The binder covered an exposed β-strand on a bacterial DUF4279 domain-containing protein, along with a neighboring patch of greasy side chains from a loop and a helix. It was a 65-residue minibinder, edited one round at a time, with each variant compared against the best design so far, the reference. Every structure and outcome here is a model's prediction, and none was checked at the bench.

Target: MDTNEGRVYFALDGDDFDPDEVTKFLGIQPTSVMRKGSKVDGKLPKINSWSVSTENVVNEHIDVFEMATEIINILKPKKNLIIQAKERFNVSPRLEVVLWFSVNEEHSTPAIGFEPETVSFLGEIGAFIDIDTYKH

Starting binder: SKVADVDFSPPEHPDHRYRVRVVLDDDGNHVSLTLTPSPGAVIDQAVLREFNRRWEAALEELRRQ

Co-folded model of the target and the binder:
């Protein structure tokens, strides 16, 4: 398979917060909301989650730098509110990268990297980075 | 699954701690890489360079097991 797939999202995860209150507090419409124990899109989530995601991209080259920048640009105007949300809602901020790689042996796994502005923002809000890779 | 946890403090931030977690599933089809800074620690390009070095080494070791 010559094509790869990927998306990047930002999430606020917690055990007991109301994601609708996060939407009101931040003034940002989420891409996805998961509530512990409810059926959302046929799922039964184990925690509450509020997230903003890129579209899923299918391409020979996946530009993680660009996708991460897209997410951070949505979040930057609300940086101080995101920092406050951590304590107000008892949530942990996370940047997630999800990639599906071609099994072509001639393709190397790309280095994980982000633009300096993205790195600075994640550090300021205290986010951790998680990356899930899959082989097709 | 196979798991490796590696802690580091880069020279640029000797008082900050970072954890790299690498998880490799039994089939080898899924790799999870997590960079977790300790509270108050920054993420910058020096941290990301060390993260890349550390997870690549850890993954190679897990694959040899």
């Amino acid at each position: 398979m010559d094509t790869n797939e990927g998306r990047v999202y930002f999430a606020l995860d917690g055990d007991d917060f109301d994601p609708d209150e996060v939407t009101k507090f931040l003034g940002i419409q989420p891409t996805s909301v998961m509530r512990k124990g409810s059926k959302v899109d046929g799922k039964l989530p184990k925690i509450n989650s509020w997230s903003v995601s890129t579209e899923n991209v299918v391409n020979e080259h996946i530009d993680v730098f660009e996708m991460a920048t897209e997410i951070i640009n949505i979040l930057k105007p609300k940086k101080n509110l995101i920092i406050q949300a951590k304590e107000r809602f008892n949530v942990s901020p996370r940047l997630e990268v999800v990639l599906w790689f071609s099994v072509n042996e001639e393709h190397s796994t790309p280095a994980i990297g982000f633009e300096p502005e993205t790195v600075s923002f994640l550090g300021e809000i205290g986010a951790f980075i998680d990356i899930d890779t899959y082989k097709h | 699954s196979k798991v490796a946890d590696v802690d580091f403090s880069p020279p640029e931030h000797p008082d900050h701690r970072y954890r790299v977690r690498v998880v490799l599933d039994d089939d080898g089809n899924h790799v999870s890489l997590t960079l977790t800074p300790s509270p108050g620690a920054v993420i910058d390009q020096a941290v990301l360079r060390e993260f890349n070095r550390r997870w690549e080494a850890a993954l190679e070791e897990l694959r040899r097991q």

At the start, the binder's third strand ran alongside the target's. Its Asn29, Val31, Leu33 and Leu35 made backbone hydrogen bonds with the target's Lys135, Thr133, Ile131 and Ile129, respectively. The binder's helix lay over the adjoining patch, around the target's Ile112, Phe114 and Val119.

Round 1 tried T34V, and the variant's predicted affinity came out behind the reference. The binder's Thr34, on the pairing strand, had leaned on the target's Phe128 and hydrogen-bonded to Asp130. Valine has a similar shape but no hydroxyl, so the lost bond may explain why the variant could not be placed reliably.

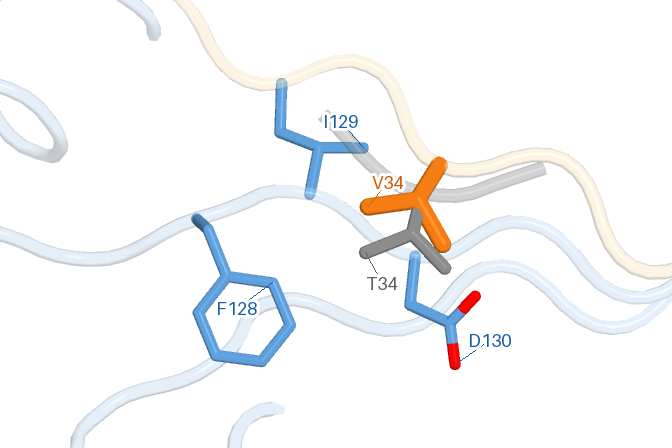
T34V beside the target's Phe128, Ile129 and Asp130, with the old side chain gray, the new one orange and target residues blue. Only one of the repeated predictions is pictured each time, with dashes for its possible hydrogen bonds; the description keeps to bonds found in a majority of the models.

With D44G in round 2, the computed affinity fell. Asp44, in the binder's helix, had only grazed the target's Val119, which hardly explains the uncertain complex that resulted. Glycine's flexibility may have loosened the helix.

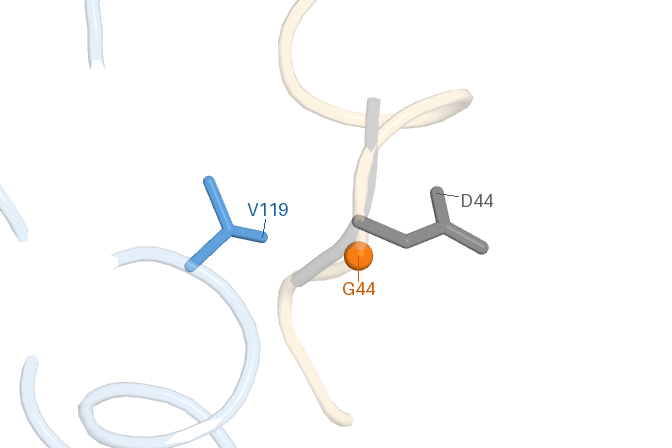
D44G near the target's Val119.

Round 3, L48M/F51Y, was a large predicted setback. In the binder's helix, Leu48 had rested against the target's Val119 and Phe51 against Ile131. A floppier chain and an added hydroxyl could each have disturbed this greasy contact, and no dependable arrangement emerged.

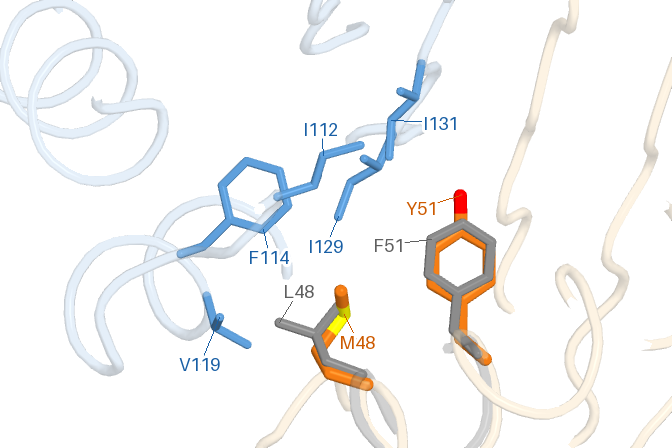
L48M/F51Y among the target's Ile112, Phe114, Val119, Ile129 and Ile131.

In round 4, S38V came out ahead in modelled affinity and became the reference. This binder loop position had no consistent contact with the target before or after, and the binder's Trp55 lost its contact with the target's Ile112. The contacts leave the gain unexplained.

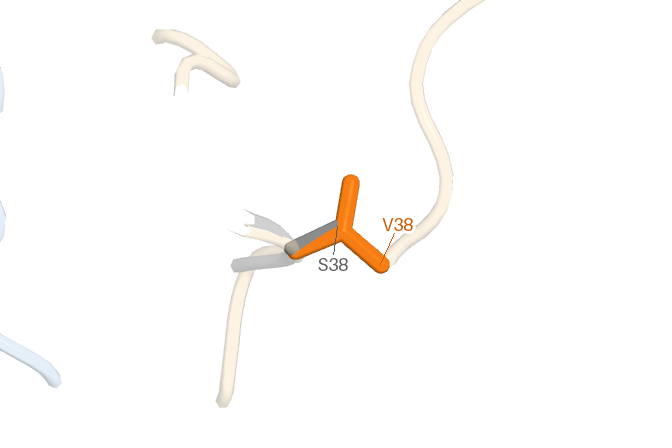
S38V, with no target residue close enough to draw.

With H30N in round 5, the expected affinity dropped sharply. The binder's His30, on the strand, had hydrogen-bonded to the target's Asp132 and Tyr134 while lying against the tyrosine. Asparagine can form hydrogen bonds but is shorter and has no ring, perhaps why the binder's position became doubtful.

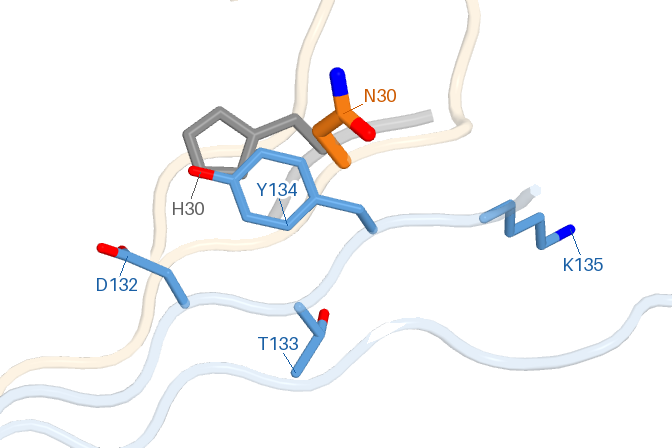
H30N beside the target's Asp132, Thr133, Tyr134 and Lys135.

The prediction for round 6, L33E/L35A, was a major setback. Besides pairing through their backbones, these binder leucines had nestled against the target's Ile131 and Ile129. Putting a charge at one and trimming the other probably spoiled that hydrophobic seam, and the model found no convincing fit.

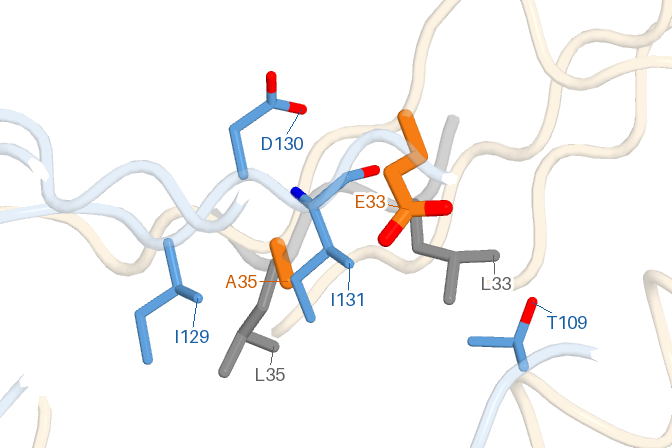
L33E/L35A, laid onto the earlier pose, near the target's Thr109, Ile129, Asp130 and Ile131.

Round 7's D44P/R63Y finished far behind the reference in predicted affinity. Both sites lie in the binder's helix, where Asp44 brushed the target's Val119 and Arg63 had no lasting partner. Proline interrupts a helix's backbone hydrogen bonds, making it a plausible, though unisolated, cause of the poorly defined complex.

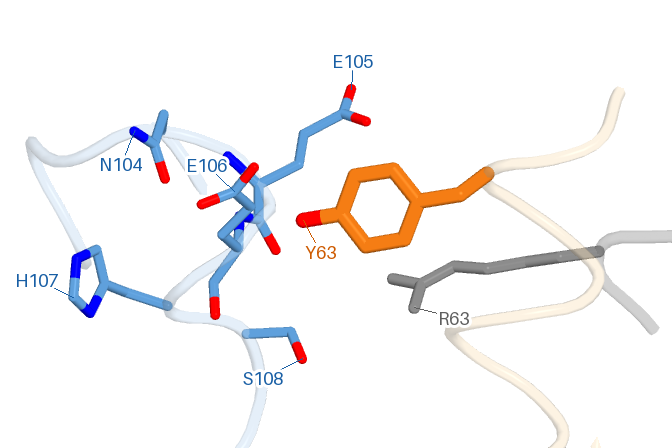
R63Y, laid onto the earlier pose, near the target's Asn104 through Ser108.

With D44I in round 8, the computed affinity fell steeply. Trading the binder's aspartate for a greasy side chain at the fringe of the target's Val119 looks chemically reasonable, yet the variant had no trustworthy placement. The old contact offers little explanation.

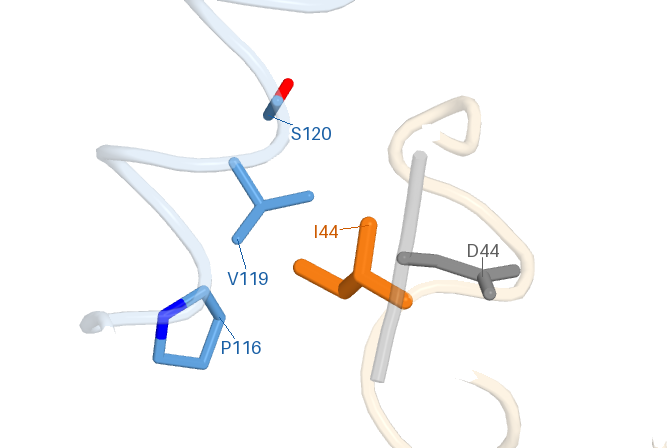
D44I near the target's Pro116, Val119 and Ser120.

Round 9, T34K/D44I, was a large predicted improvement and became the reference, keeping Val38. The binder shifted on the target. Its Lys34 gave up threonine's hydrogen bond and lay against the target's Phe128 and Asp130, while its Ile44 settled onto Phe114 and Val119. The binder's Thr36 and Val38 now met Phe128, and Val38 also reached Ile129. In exchange, its Pro37 left Phe128, Ser32 lost its bond to Asp132, and Val31 lost a bond to Thr133 while staying paired with it.

Lysine suits a spot between a ring and an acid, since it has a greasy stem and a positive tip. Adding it reversed the result of D44I alone, perhaps by favoring a pose with room for isoleucine. T34K was never tried by itself, so the gain belongs to the pair.

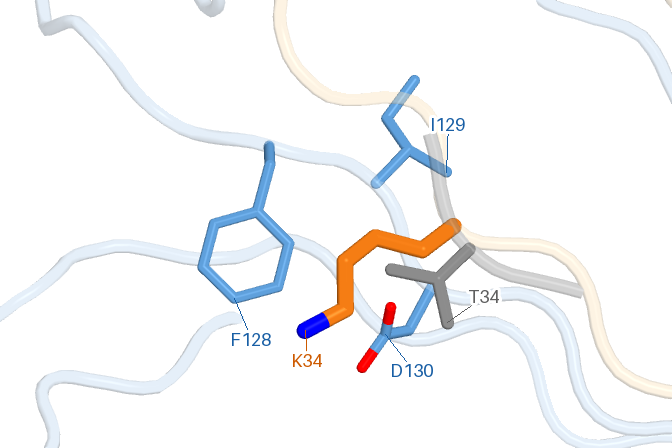
T34K beside the target's Phe128, Ile129 and Asp130.

In round 10, H30L/F51V trailed the reference badly in modelled affinity, with no clear binding arrangement. Leucine could not reproduce the hydrogen bonds from the binder's His30 to the target's Asp132 and Tyr134. The binder's Phe51 now only skimmed the target's Ile112, though shrinking it may also have weakened the binder's own core.

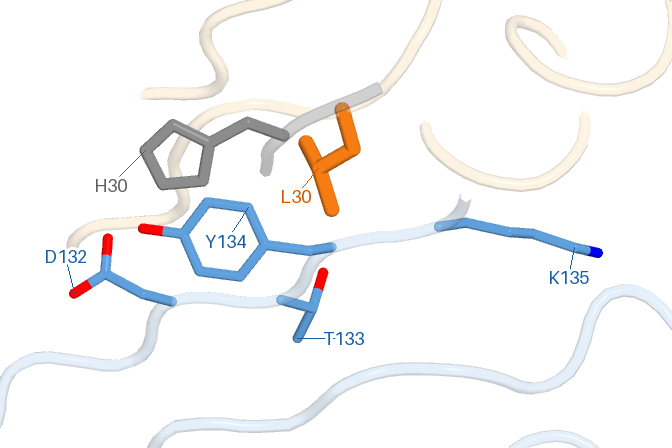
H30L, laid onto the earlier pose, beside the target's Asp132, Thr133, Tyr134 and Lys135.

With G28W/L48Y in round 11, the predicted affinity plunged. Gly28, on the binder's strand, had lightly touched the target's Lys135 and His136, while Leu48 now sat against Ile112 and Phe114. Either bulky replacement could have crowded the interface, which the model no longer resolved.

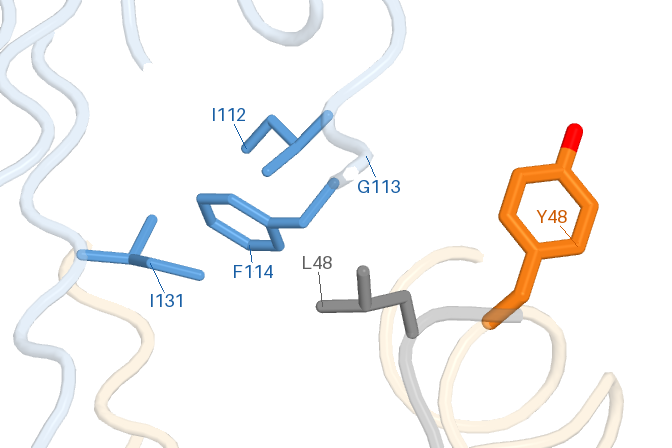
L48Y, laid onto the earlier pose, near the target's Ile112, Gly113, Phe114 and Ile131.

Round 12, V31Q/K34R, was a large computed setback. On the binder's strand, Gln31 kept the backbone pairing with the target's Thr133 and added a hydrogen bond to it. Arg34 kept lysine's contacts and formed a salt bridge with Asp130. However, the binder's His30 lost its bond to Tyr134, and Leu33 came away from the Ile131 side chain. The new polar contacts apparently did not make up for those losses.

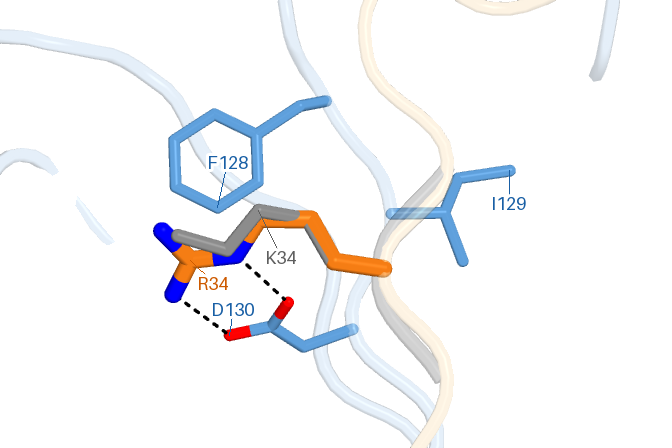
K34R beside the target's Phe128, Ile129 and Asp130.

In round 13, L48H came out far behind in expected affinity and left the binder's placement uncertain. This edit isolated the binder's Leu48, which had pressed against the target's Ile112 and Phe114. A flat, polar ring probably suited that oily surface less well than leucine did.

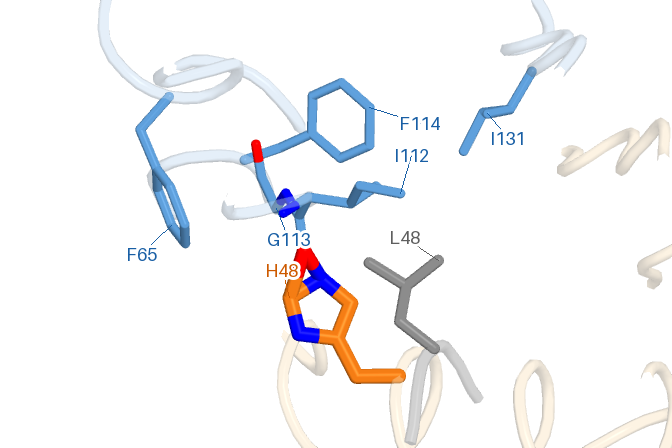
L48H among the target's Phe65, Ile112, Gly113, Phe114 and Ile131.

With K34I/P39E in round 14, the modelled affinity fell a long way. Isoleucine removed the binder's positive charge beside the target's Asp130, while glutamate replaced a rigid loop proline that had just reached Val119. Either change might account for the lack of a credible complex.

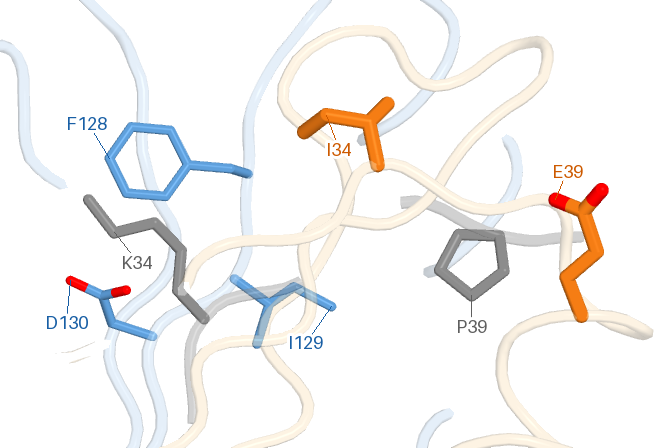
K34I/P39E, laid onto the earlier pose, with the target's Phe128, Ile129 and Asp130.

The forecast for round 15, H30P/K34V, was a heavy setback. The binder lost the side chains that had engaged the target's Asp132 and Tyr134 at one site and Phe128 and Asp130 at the other. Proline also fits poorly in a strand, which may have contributed to the unsettled prediction.

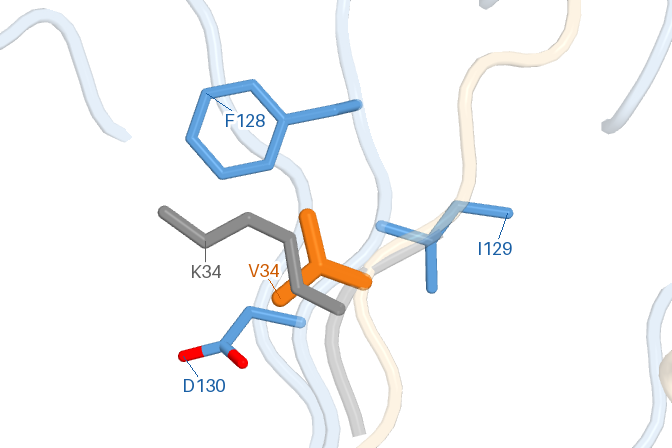
K34V beside the target's Phe128, Ile129 and Asp130.

Round 16's H30Y landed far behind the reference in predicted affinity, without a reliable fit. Tyrosine kept a ring at this binder position, but it is larger and carries its polar group farther out. Together with H30N, this suggests that the target's Asp132 and Tyr134 favor histidine's particular size and bonding geometry.

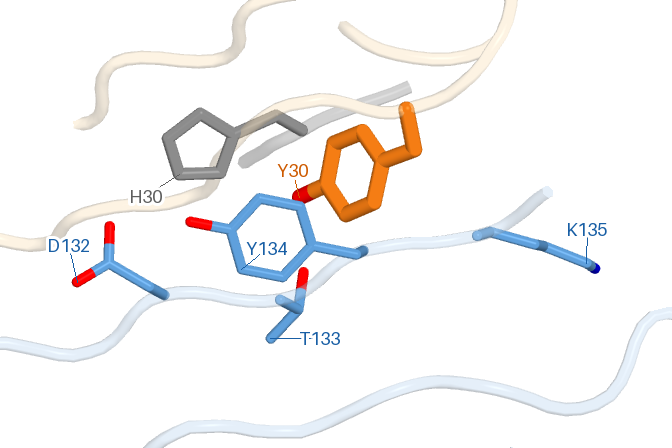
H30Y, laid onto the earlier pose, beside the target's Asp132, Thr133, Tyr134 and Lys135.

With L35R/L48K in round 17, the computed affinity fell sharply. The binder's Leu35 had covered the target's Ile129, and its Leu48 had covered Ile112 and Phe114. Burying charges against such surfaces is costly, a likely reason the model could not settle on a complex.

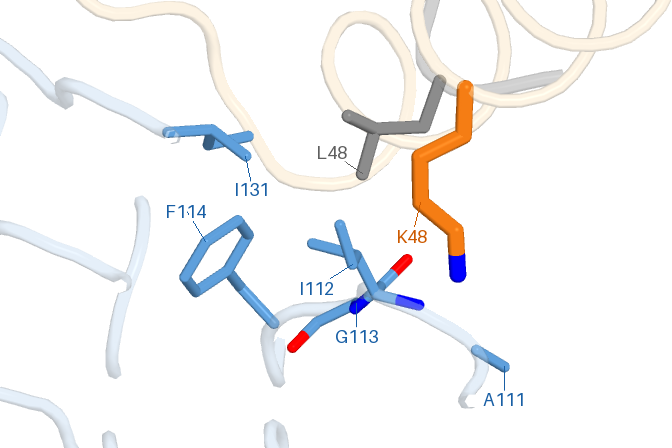
L48K, laid onto the earlier pose, near the target's Ala111, Ile112, Gly113, Phe114 and Ile131.

Round 18, S32F/A41S, was a large predicted setback. Ser32, on the binder's strand, had slight contact with the target's Ile131 and Asp132, and Ala41, in the helix, sat against Pro116. Crowding at the first site or added polarity at the second could explain why the fit became unclear.

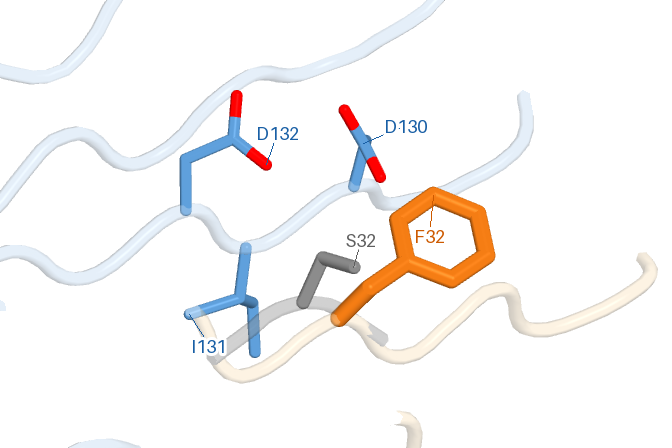
S32F beside the target's Asp130, Ile131 and Asp132.

In round 19, N29Q/I44M came out ahead in predicted affinity and became the reference. The binder's Gln29 kept the backbone bond to the target's Lys135, and its longer side chain now lay against that lysine too. Met44 retained the contacts with Phe114 and Val119, perhaps fitting them more flexibly. Elsewhere, the binder's Lys34 gained a salt bridge with Asp130 and its Ala41 reached Val119. The two edits share the credit.

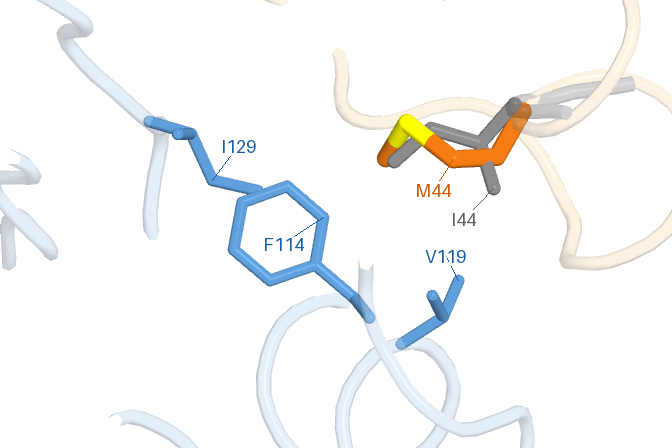
I44M near the target's Phe114, Val119 and Ile129.

That design was the best overall. It carried N29Q, T34K, S38V and D44M relative to the start, with a far better predicted affinity and a confidently modelled interface.

Final binder: SKVADVDFSPPEHPDHRYRVRVVLDDDGQHVSLKLTPVPGAVIMQAVLREFNRRWEAALEELRRQ

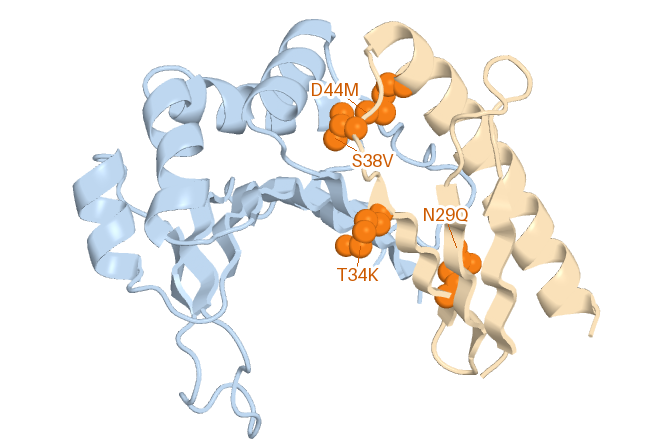
The final complex, with the target pale blue, the binder pale orange and side chains that differ from the start shown as orange spheres.

For this target, the predictions favor a binder strand paired through positions 29, 31, 33 and 35, with leucines at 33 and 35 covering the target's Ile131 and Ile129. They favor histidine at binder position 30 for Asp132 and Tyr134, and lysine at 34 for Phe128 and Asp130. Glutamine at 29 added contact with Lys135, and valine at 38 came to rest on Phe128 and Ile129.

On the binder's helix, they favor nonpolar side chains: alanine at 41 by the target's Pro116 and Val119, methionine at 44 by Phe114 and Val119, and leucine at 48 by Phe114. A greasy residue at 44 helped only alongside Lys34. The predictions argue against replacing His30 or Leu48, putting charges into the hydrophobic seam, or placing glycine or proline at 44. They also caution against trading established contacts for new polar bonds.